The target is PaaJ, a bacterial protein annotated as a subunit of phenylacetate-CoA oxygenase.

Target sequence: MVTEKEIWQWLEEVPDPEIPVISVLDLGVVRKVEITKDGKVNVTITPTYSGCPAMSAISISIRLKLIEKGLKNINVINQLSPSWTTDWMTEEGKQKMKAYGIAPPTKNPSSDELFSDEQNIECPQCGSHDTRLISQFGSTACKAMYQCNSCHEPFDYFKCHH

The site spans a helical face that includes Ile60, Leu64 and Ile67, a proline-rich loop from Pro15 to Pro20 with Tyr100 nearby, and a region of strands and loops from Arg132 to Asp156. The binder is a 78-residue miniprotein with two helices.

Starting binder: SLAELAALRAEQEDYRRADRAEHARRSRELLAIMRAQGGPEDVARAERHLRRLAERRERYSADMSRRHRRVLDQLERQ

Here is the predicted structure of the unmutated complex.
């Protein structure tokens, strides 16, 4: 008999389609796993922003992963409230993201909000904090593009905007 | 059922097409910003960065498409 714990373990193998080095669990988009009395598996997911086109791809990947593991009755539920927050990301996910070359989100935007999200982002290549914002809209909606003033390499900063 | 599997295949293909188009559009916008703000070296670095991102996304998309197709093919044989 399948357990919820086993389903959580299998979902760790489902990568995020935009940042494939991290899982959908690392990103914090999977909110709940439930097995009903009649054996139906419900997986609840929340997008990183409203209208995110990757949610369809994530839903399909979850369904196919669980089908591959032998499950048949699977429902993936999109839940928009509460809204996704960077606090739901794992620390392991943030470290994998940084190693991949994407600056992970920081926890301290409110005290220096005018400058913290657009300044002082650590370059994932060289570790310098001497970086500048190029565009609030990076290669995808959840990213901003920065350039390091020390090593001169551009990089994406993962932030979800609304 | 076979109809559900066909719908999943179509949905995957629609997503991949839309994703490639959106990434290409955003890359053009970012390069336009870099041309307005930076010199030729900054533009060249941005072009390399965006090309590497596109290549990594395409490799991942192709890998996942192959894995998903294998699962779907197995289900059709049942």
């Amino acid at each position: 008999m399948v357990t919820e714990k086993e389903i959580w373990q299998w979902l760790e193998e489902v990568p995020d389609p935009e940042i494939p080095v991290i899982s959908v669990l690392d990103l914090g988009v999977v909110r709940k796993v439930e097995i009903t009395k009649d054996g139906k598996v419900n997986v609840t997911i929340t997008p990183t922003y409203s209208g995110c086109p990757a949610m369809s791809a994530i839903s399909i990947s979850i369904r196919l992963k669980l089908i591959e593991k032998g499950l048949k009755n699977i429902n993936v539920i999109n839940q928009l409230s509460p809204s996704w927050t960077t606090d739901w990301m794992t620390e392991e996910g943030k470290q994998k993201m940084k190693a991949y070359g994407i600056a992970p989100p920081t926890k301290n935007p409110s005290s220096d909000e005018l400058f913290s999200d657009e300044q002082n982002i650590e370059c994932p290549q060289c570790g310098s904090h001497d970086t500048r914002l190029i565009s609030q809209f990076g290669s995808t909606a959840c990213k901003a593009m920065y350039q390091c003033n020390s090593c001169h390499e551009p990089f994406d900063y993962f932030k979800c905007h609304h | 059922s076979l109809a559900e599997l066909a719908a999943l295949r179509a949905e995957q293909e629609d997503y991949r097409r839309a994703d490639r188009a959106e990434h290409a559009r955003r890359s053009r916008e970012l390069l336009a910003i870099m041309r307005a703000q930076g010199g030729p070296e900054d533009v060249a670095r941005a072009e390399r960065h965006l090309r590497r991102l596109a290549e990594r996304r395409e490799r991942y998309s192709a890998d996942m498409s192959r894995r998903h197709r294998r699962v779907l093919d197995q289900l059709e044989r049942q």

All structures and binding changes described here are computational predictions, and none has been confirmed by measurement. Each step mutates the baseline, meaning the best binder so far, and is compared with it.

## Step 1: Positions 8, 45 and 53

The variant with Leu8→Met, Arg45→Gln and Leu53→Ile is predicted to bind less tightly than the starting baseline. On helix 1, Met8 settles against target Ile60, Arg63 and Leu64. On helix 2, Gln45 keeps arginine's contacts with target His152 and Pro154, and Ile53 meets target Ser139. Elsewhere, binder Leu30 and Leu72 lose packing, which may offset these gains. All three mutations are dropped.

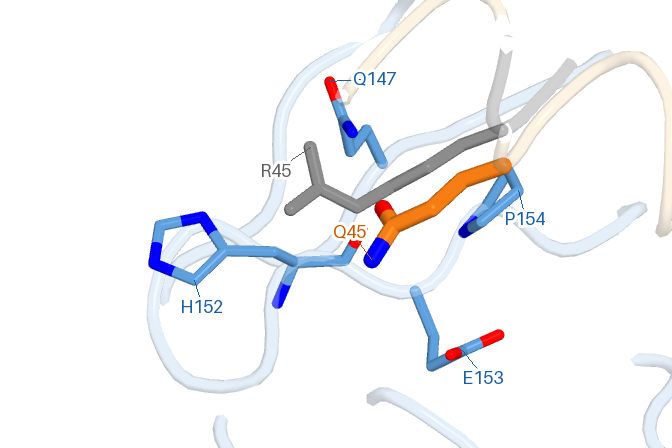
Binder mutation Arg45→Gln near target Gln147, His152, Glu153 and Pro154, with the old side chain gray, the new one orange and target residues blue. Here and below, any dashes link polar atoms that lie close in one sampled model; a bond that most other predictions lack is treated as absent in the text.

## Step 2: Position 60

In a word, the prediction for Tyr60→Glu is better. The helix 2 tyrosine lies against target Pro15 and Pro20. Glutamate keeps the Pro20 contact and adds packing and a hydrogen bond with target Tyr100, whose hydroxyl is a natural partner for a carboxylate.

Binder Arg56 also gains a hydrogen bond to that tyrosine, binder Arg52 forms a salt bridge with target Glu153, and binder Arg57 no longer sits near the like charge of target Lys143. The benefit probably comes from this wider polar rearrangement. Glu60 joins the baseline.

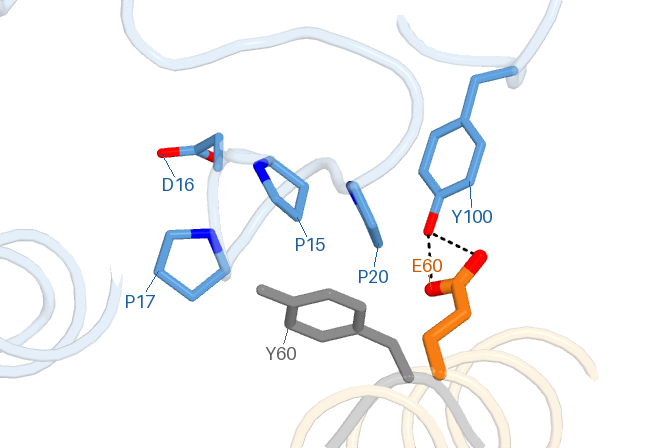
Binder mutation Tyr60→Glu near target Pro15, Pro17, Pro20 and Tyr100.

## Step 3: Positions 34, 60 and 68

Next come Met34→Glu, Glu60→Tyr and His68→Met, and this binder is expected to bind more weakly than the baseline. It adopts a different pose. Glu34 trades packing on target Ile134 for a salt bridge with target Arg132, but the restored Tyr60 finds no stable partner. Met68 still touches target Leu64 yet cannot supply histidine's hydrogen bond to target Ser61. Undoing step 2 plausibly contributes, and the set is discarded.

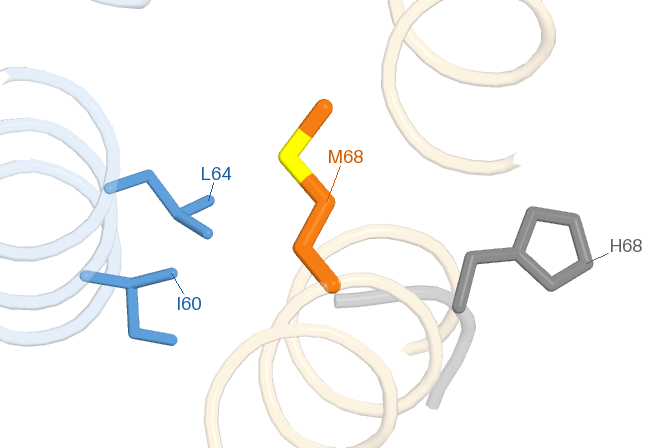
Binder mutation His68→Met near target Ile60 and Leu64, with the old binder laid onto the new pose.

## Step 4: Position 29

The Glu29→Asp complex is modelled as about as tight as the baseline. Neither acid makes a lasting target contact from this helix 1 position, so shortening the side chain has little to disturb. Glu29 stays.

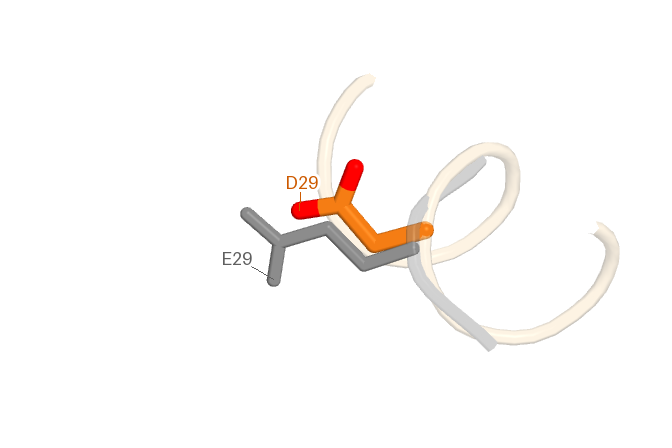
Binder mutation Glu29→Asp, with no target residue close enough to be drawn.

## Step 5: Positions 46, 56 and 57

Taken together, Ala46→Met, Arg56→Lys and Arg57→Lys are predicted to be roughly neutral. The longer Met46 reaches target Met145 and Pro154. Lys56 still lies against target Tyr100 but lacks arginine's hydrogen bonds, while Lys57 gives up the salt bridge and backbone hydrogen bond with target Glu18. New nonpolar packing may balance the polar losses on helix 2. None of the three is kept.

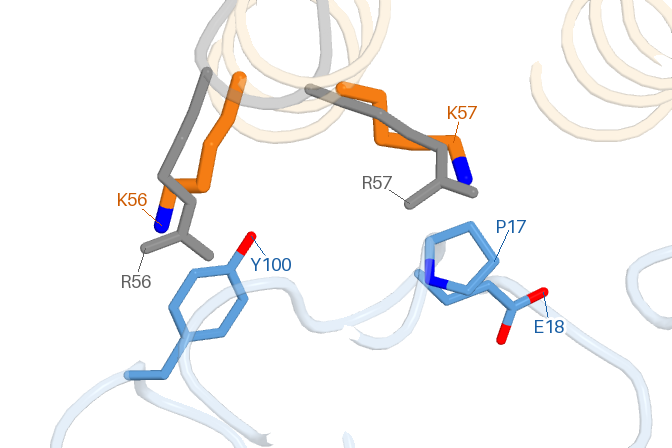
Binder mutations Arg56→Lys and Arg57→Lys near target Pro17, Glu18 and Tyr100.

## Step 6: Position 33

With Ile33→Val, the binder is expected to bind about as strongly as the baseline. The helix 1 isoleucine only grazes target Ile134 and Ser135, and valine still brushes Ile134. Removing one carbon from so marginal a contact appears to cost little. Ile33 remains.

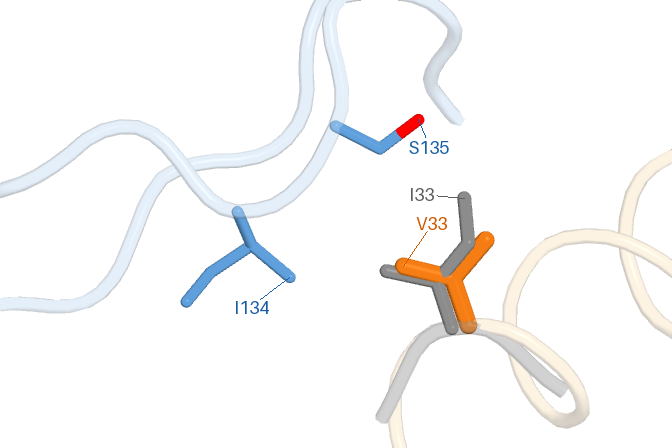
Binder mutation Ile33→Val near target Ile134 and Ser135.

## Step 7: Positions 8, 12 and 60

The variant combining Leu8→Val, Gln12→His and Glu60→Gln has a lower predicted affinity than the baseline. Val8 packs against target Ile60, while His12, like glutamine, hardly reaches it. Gln60 retains a hydrogen bond to target Tyr100 but loses the packing there.

Binder Arg56 and Arg57 each lose hydrogen bonding, and Arg57 again lies near target Lys143. Glutamate's charge may help organize these arginines, although the other mutations could share responsibility. The baseline stands.

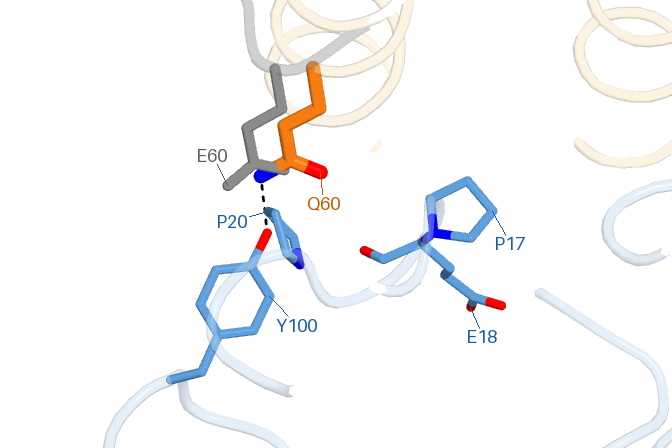
Binder mutation Glu60→Gln near target Pro17, Glu18, Pro20 and Tyr100.

## Step 8: Position 26

The computed effect of Arg26→Phe is essentially neutral. From helix 1, arginine touches target Ser139, whereas the ring also covers target Gly138 and Met145. Binder Leu30 and Met34 meanwhile lose contacts with target Gly138 and Ile134, respectively, so packing seems to be redistributed without net benefit. Arg26 is retained.

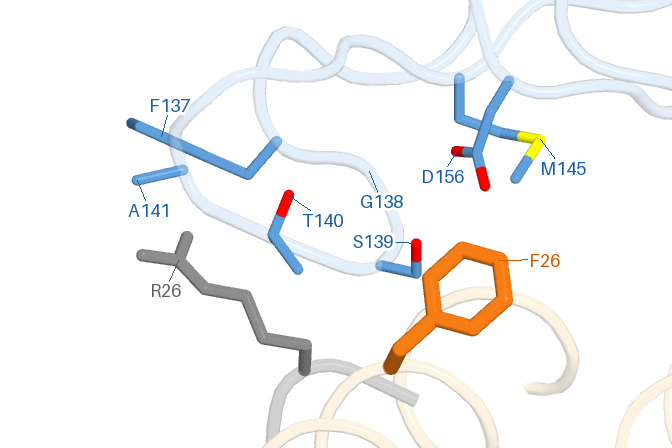
Binder mutation Arg26→Phe near target Gly138, Ser139, Met145 and Asp156.

## Step 9: Positions 33, 45 and 52

A binder carrying Ile33→Thr, Arg45→Asp and Arg52→Ile is predicted to bind far more weakly than the baseline. Thr33 loses touch with the target, the short Asp45 only skims target His152 and its neighbors, and Ile52 cannot form the salt bridge to target Glu153. Binder Asp42 also loses its hydrogen bond to target Gln147. Removing two positive charges and adding a negative one probably suits this region poorly, given its glutamate. The set is rejected.

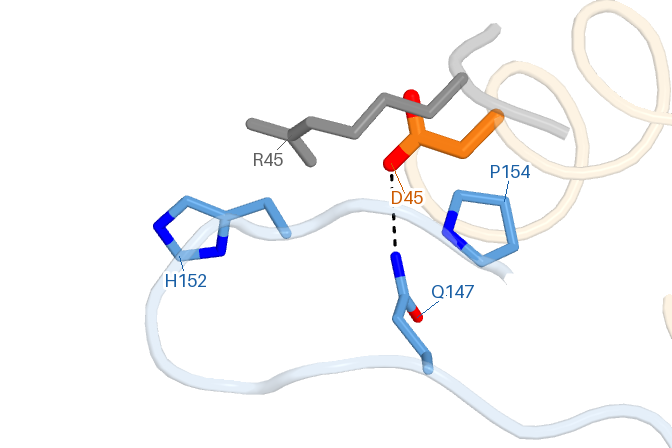
Binder mutation Arg45→Asp near target Gln147, His152 and Pro154.

## Step 10: Position 71

The Val71→Glu complex is modelled as less tight than the baseline. Both residues pack against target Glu68 from late in helix 2, but the replacement puts one acid beside another. Binder Arg56 and Arg57 also lose hydrogen bonds, despite added packing on helix 1. A nonpolar side chain seems better suited here, and Val71 stays.

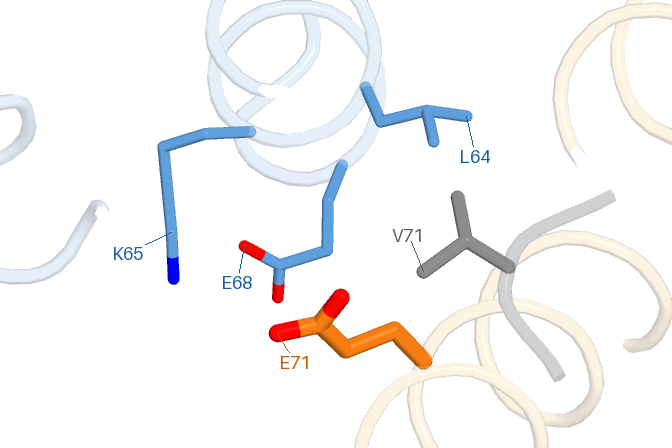
Binder mutation Val71→Glu near target Leu64, Lys65 and Glu68.

## Step 11: Positions 26, 46 and 60

For Arg26→Gln, Ala46→Lys and Glu60→Asp together, the prediction is worse. Gln26 makes only glancing contact around target Ser139. Lys46 reaches target Ile134 and Pro154 but brings its positive charge near target Arg132. Asp60 preserves the hydrogen bond to target Tyr100 without packing against it. Repulsion and thinner packing are both plausible causes, and none of the mutations is carried forward.

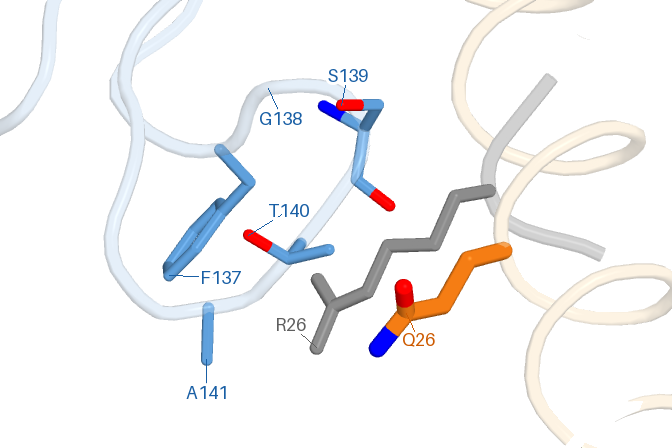
Binder mutation Arg26→Gln near target Gly138, Ser139, Thr140 and Ala141.

## Step 12: Position 45

Arg45→Leu gives a binder with about the same expected strength as the baseline. Leucine leaves target His152 and nestles against target Ile134, Gln147 and Pro154, while neighboring contacts around target Met145 are exchanged. Position 45 therefore appears not to need a positive charge, at least when nonpolar packing replaces it. Arg45 is kept.

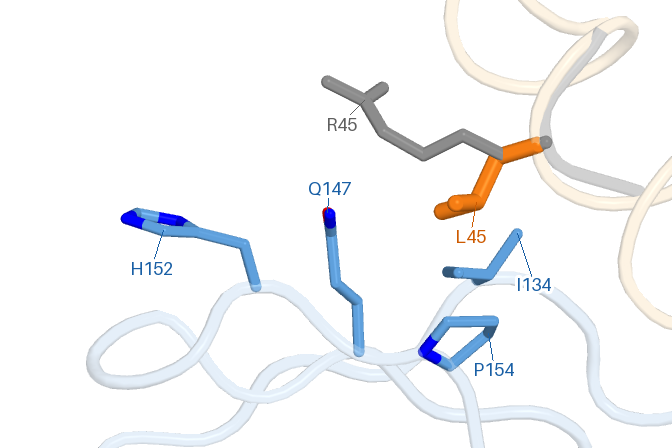
Binder mutation Arg45→Leu near target Ile134, Gln147, His152 and Pro154, with the old binder laid onto the new pose.

## Step 13: Positions 56, 72 and 75

The variant with Arg56→Gln, Leu72→Phe and Leu75→Asn is predicted to form a looser complex than the baseline. Gln56 keeps packing and hydrogen bonding with target Tyr100, though not the bond to its backbone. Phe72 loses leucine's contact with target Leu64, and the polar Asn75 scarcely meets target Ile67. The end of helix 2 thus gives up hydrophobic packing, a likely contributor alongside the lost salt bridge from binder Arg52. The baseline is unchanged.

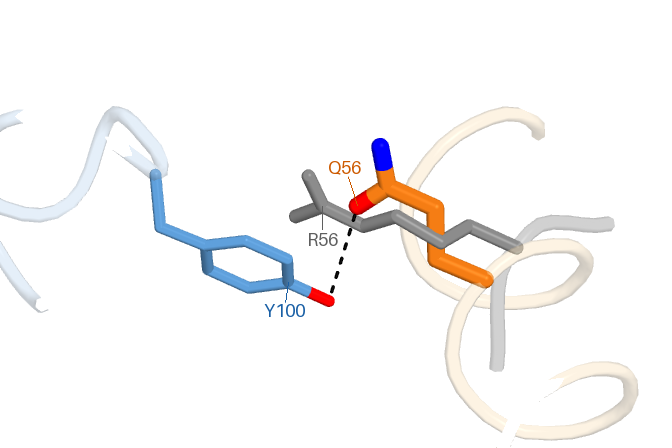
Binder mutation Arg56→Gln near target Tyr100.

## Step 14: Positions 30, 60 and 71

The combination of Leu30→Ala, Glu60→Phe and Val71→Glu is computed to be far worse. Ala30 is too small to reproduce leucine's packing on target Gly138 and Met145. Phe60 lies against target Pro15 and Pro20 but abandons Tyr100. Glu71 forms salt bridges with target Lys65 and Lys69 while remaining close to the like charge of target Glu68.

Steps 2 and 10 already count against an aromatic ring at binder position 60 and an acid at 71, so the cost of Ala30 itself is unknown. All three are dropped.

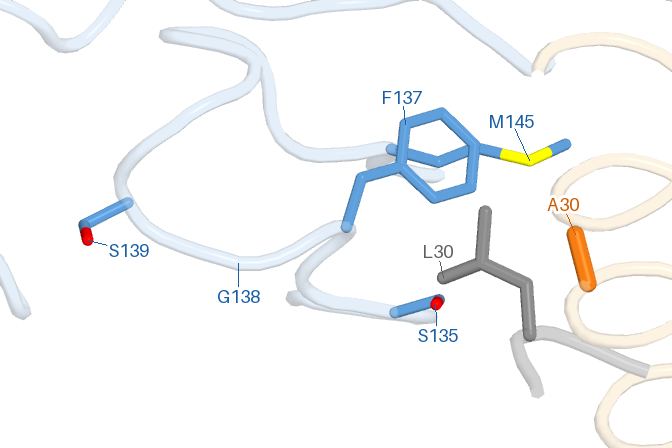
Binder mutation Leu30→Ala near target Ser135, Gly138 and Met145.

## Step 15: Position 71

With Val71→Ser, the binder is expected to bind more weakly than the baseline. The small, polar serine loses most of valine's contact with target Glu68, and binder Arg57 moves near target Lys143. Since a neutral replacement also fares poorly, charge repulsion may not be the whole explanation for step 10. Both results suggest a preference for nonpolar bulk, and Val71 remains.

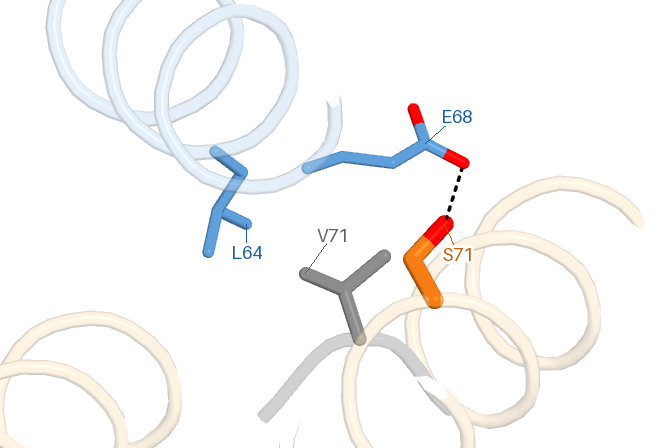
Binder mutation Val71→Ser near target Leu64 and Glu68.

## Step 16: Positions 11, 30 and 52

The variant bearing Glu11→Thr, Leu30→Phe and Arg52→Lys is modelled as binding about as tightly as the baseline. Thr11 maintains contact with target Ile60. Phe30 leaves target Gly138 and spreads across target Ile134, Met145 and Pro154, while Lys52 does not sustain the salt bridge to target Glu153. Broader packing may compensate, so losing that bridge need not cause a drop as large as in step 9. The set is not adopted.

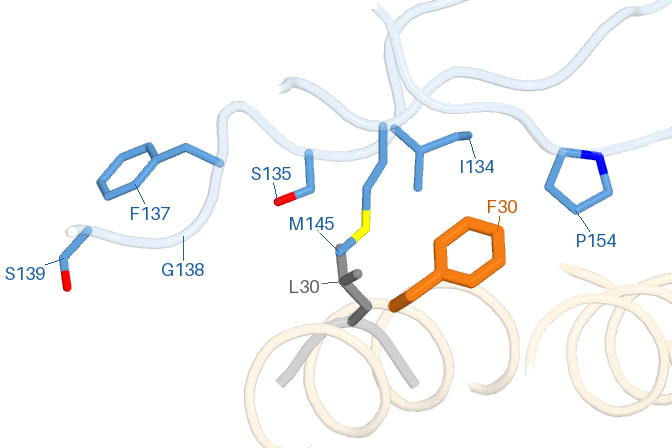
Binder mutation Leu30→Phe near target Ile134, Gly138, Met145 and Pro154.

## Step 17: Position 57

In short, Arg57→Tyr is predicted to be neutral. Arginine offers target Glu18 a salt bridge, a backbone hydrogen bond and packing, whereas tyrosine has no steady partner. The contacts do not explain why this loss is tolerated, though exposed salt bridges often contribute little because water competes for both charges. Arg57 stays in the baseline.

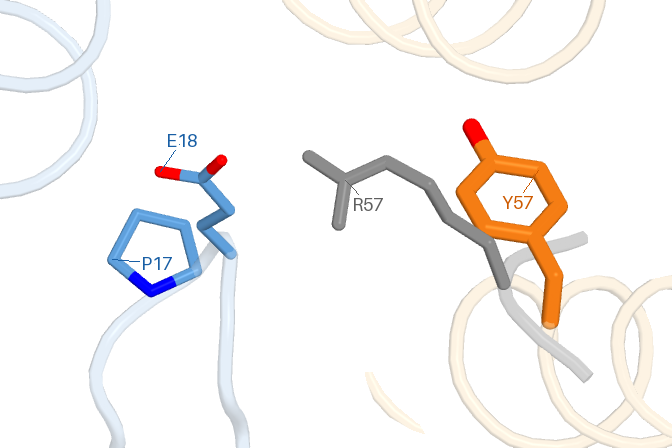
Binder mutation Arg57→Tyr near target Pro17 and Glu18.

## Step 18: Position 12

The Gln12→Leu binder is predicted to bind more strongly than the baseline. Glutamine on helix 1 only brushes target Ile60, but leucine packs against it. Binder Leu8 also closes onto that isoleucine and binder Val71 gains target Leu64, although binder His68 loses packing on target Ser61. Replacing a polar amide with hydrocarbon probably covers this hydrophobic face more effectively. Leu12 joins Glu60 in the baseline.

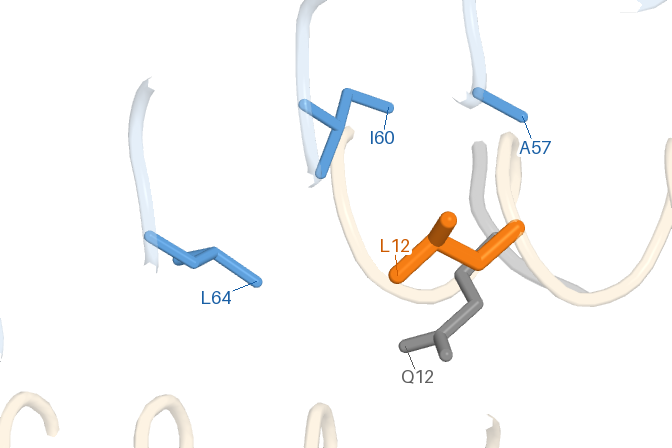
Binder mutation Gln12→Leu near target Ala57, Ile60 and Leu64.

## Step 19: Positions 26, 56 and 57

With Arg26→His, Arg56→Val and Arg57→His, the complex is modelled as tighter than the baseline. His26 keeps arginine's contact with target Ser139, leaves Thr140, and adds packing on target Met145 and Asp156, with a hydrogen bond to the latter. Val56 rests against target Tyr100 without arginine's hydrogen bonds, and His57 shifts from target Glu18 to Pro20.

Binder Tyr15 now hydrogen bonds to the backbone of target Glu18, and binder Glu29 to target Ser135, while binder Glu60 lets go of target Tyr100. Compact side chains may pay a smaller penalty than flexible arginines for being fixed in place, but no single mutation can be credited. All three are kept.

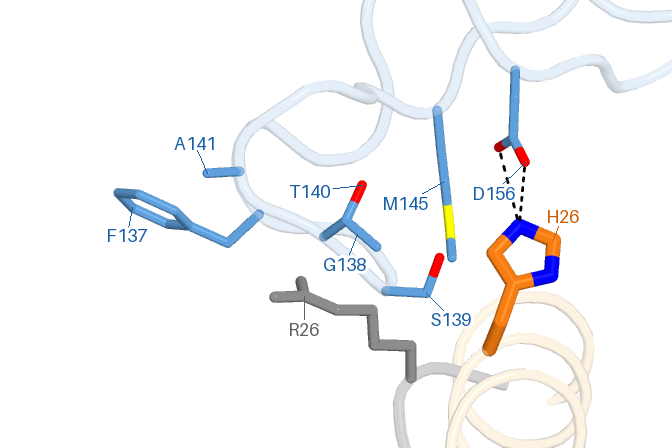
Binder mutation Arg26→His near target Ser139, Thr140, Met145 and Asp156.

## The resulting design

The best design carries Gln12→Leu, Arg26→His, Arg56→Val, Arg57→His and Tyr60→Glu. It is predicted to bind far better than the starting binder, and its interface is modelled with confidence.

Final binder: SLAELAALRAELEDYRRADRAEHARHSRELLAIMRAQGGPEDVARAERHLRRLAEVHERESADMSRRHRRVLDQLERQ

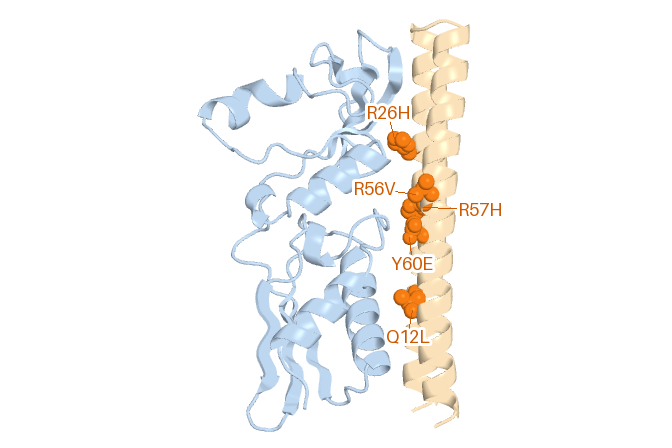
The whole final complex, with the target pale blue, the binder pale orange and side chains that differ from the start as orange spheres.

## What the target wants

On the target's helical face, the predictions favor aliphatic packing. Binder Leu8 and Leu12 cover target Ile60, and binder Val71, Leu72 and Leu75 cover target Leu64 and Ile67. Binder His68 adds a hydrogen bond to target Ser61.

Around the target's proline-rich loop and Tyr100, the favored arrangement uses binder Tyr15, Val56, His57, Glu60 and Met64. Glutamate is preferred to tyrosine at position 60, although its hydrogen bond is absent from the final model. Arginine is not required at 56 or 57.

Along the target's strands, the predictions favor a substantial nonpolar residue at binder position 30, against target Met145 and Pro154, surrounded by polar partners. Binder His26 pairs with target Asp156, binder Asp42 with target Gln147, and binder Arg52 with target Glu153. Binder positions 29, 33 and 45 tolerate the single substitutions tried.

The clearest choices to avoid are glutamate or serine at binder position 71 and tyrosine at 60. Combined mutations also suggest caution with an acid at 45, lysine at 46, and giving up the leucines at 30, 72 and 75 for residues that pack less well.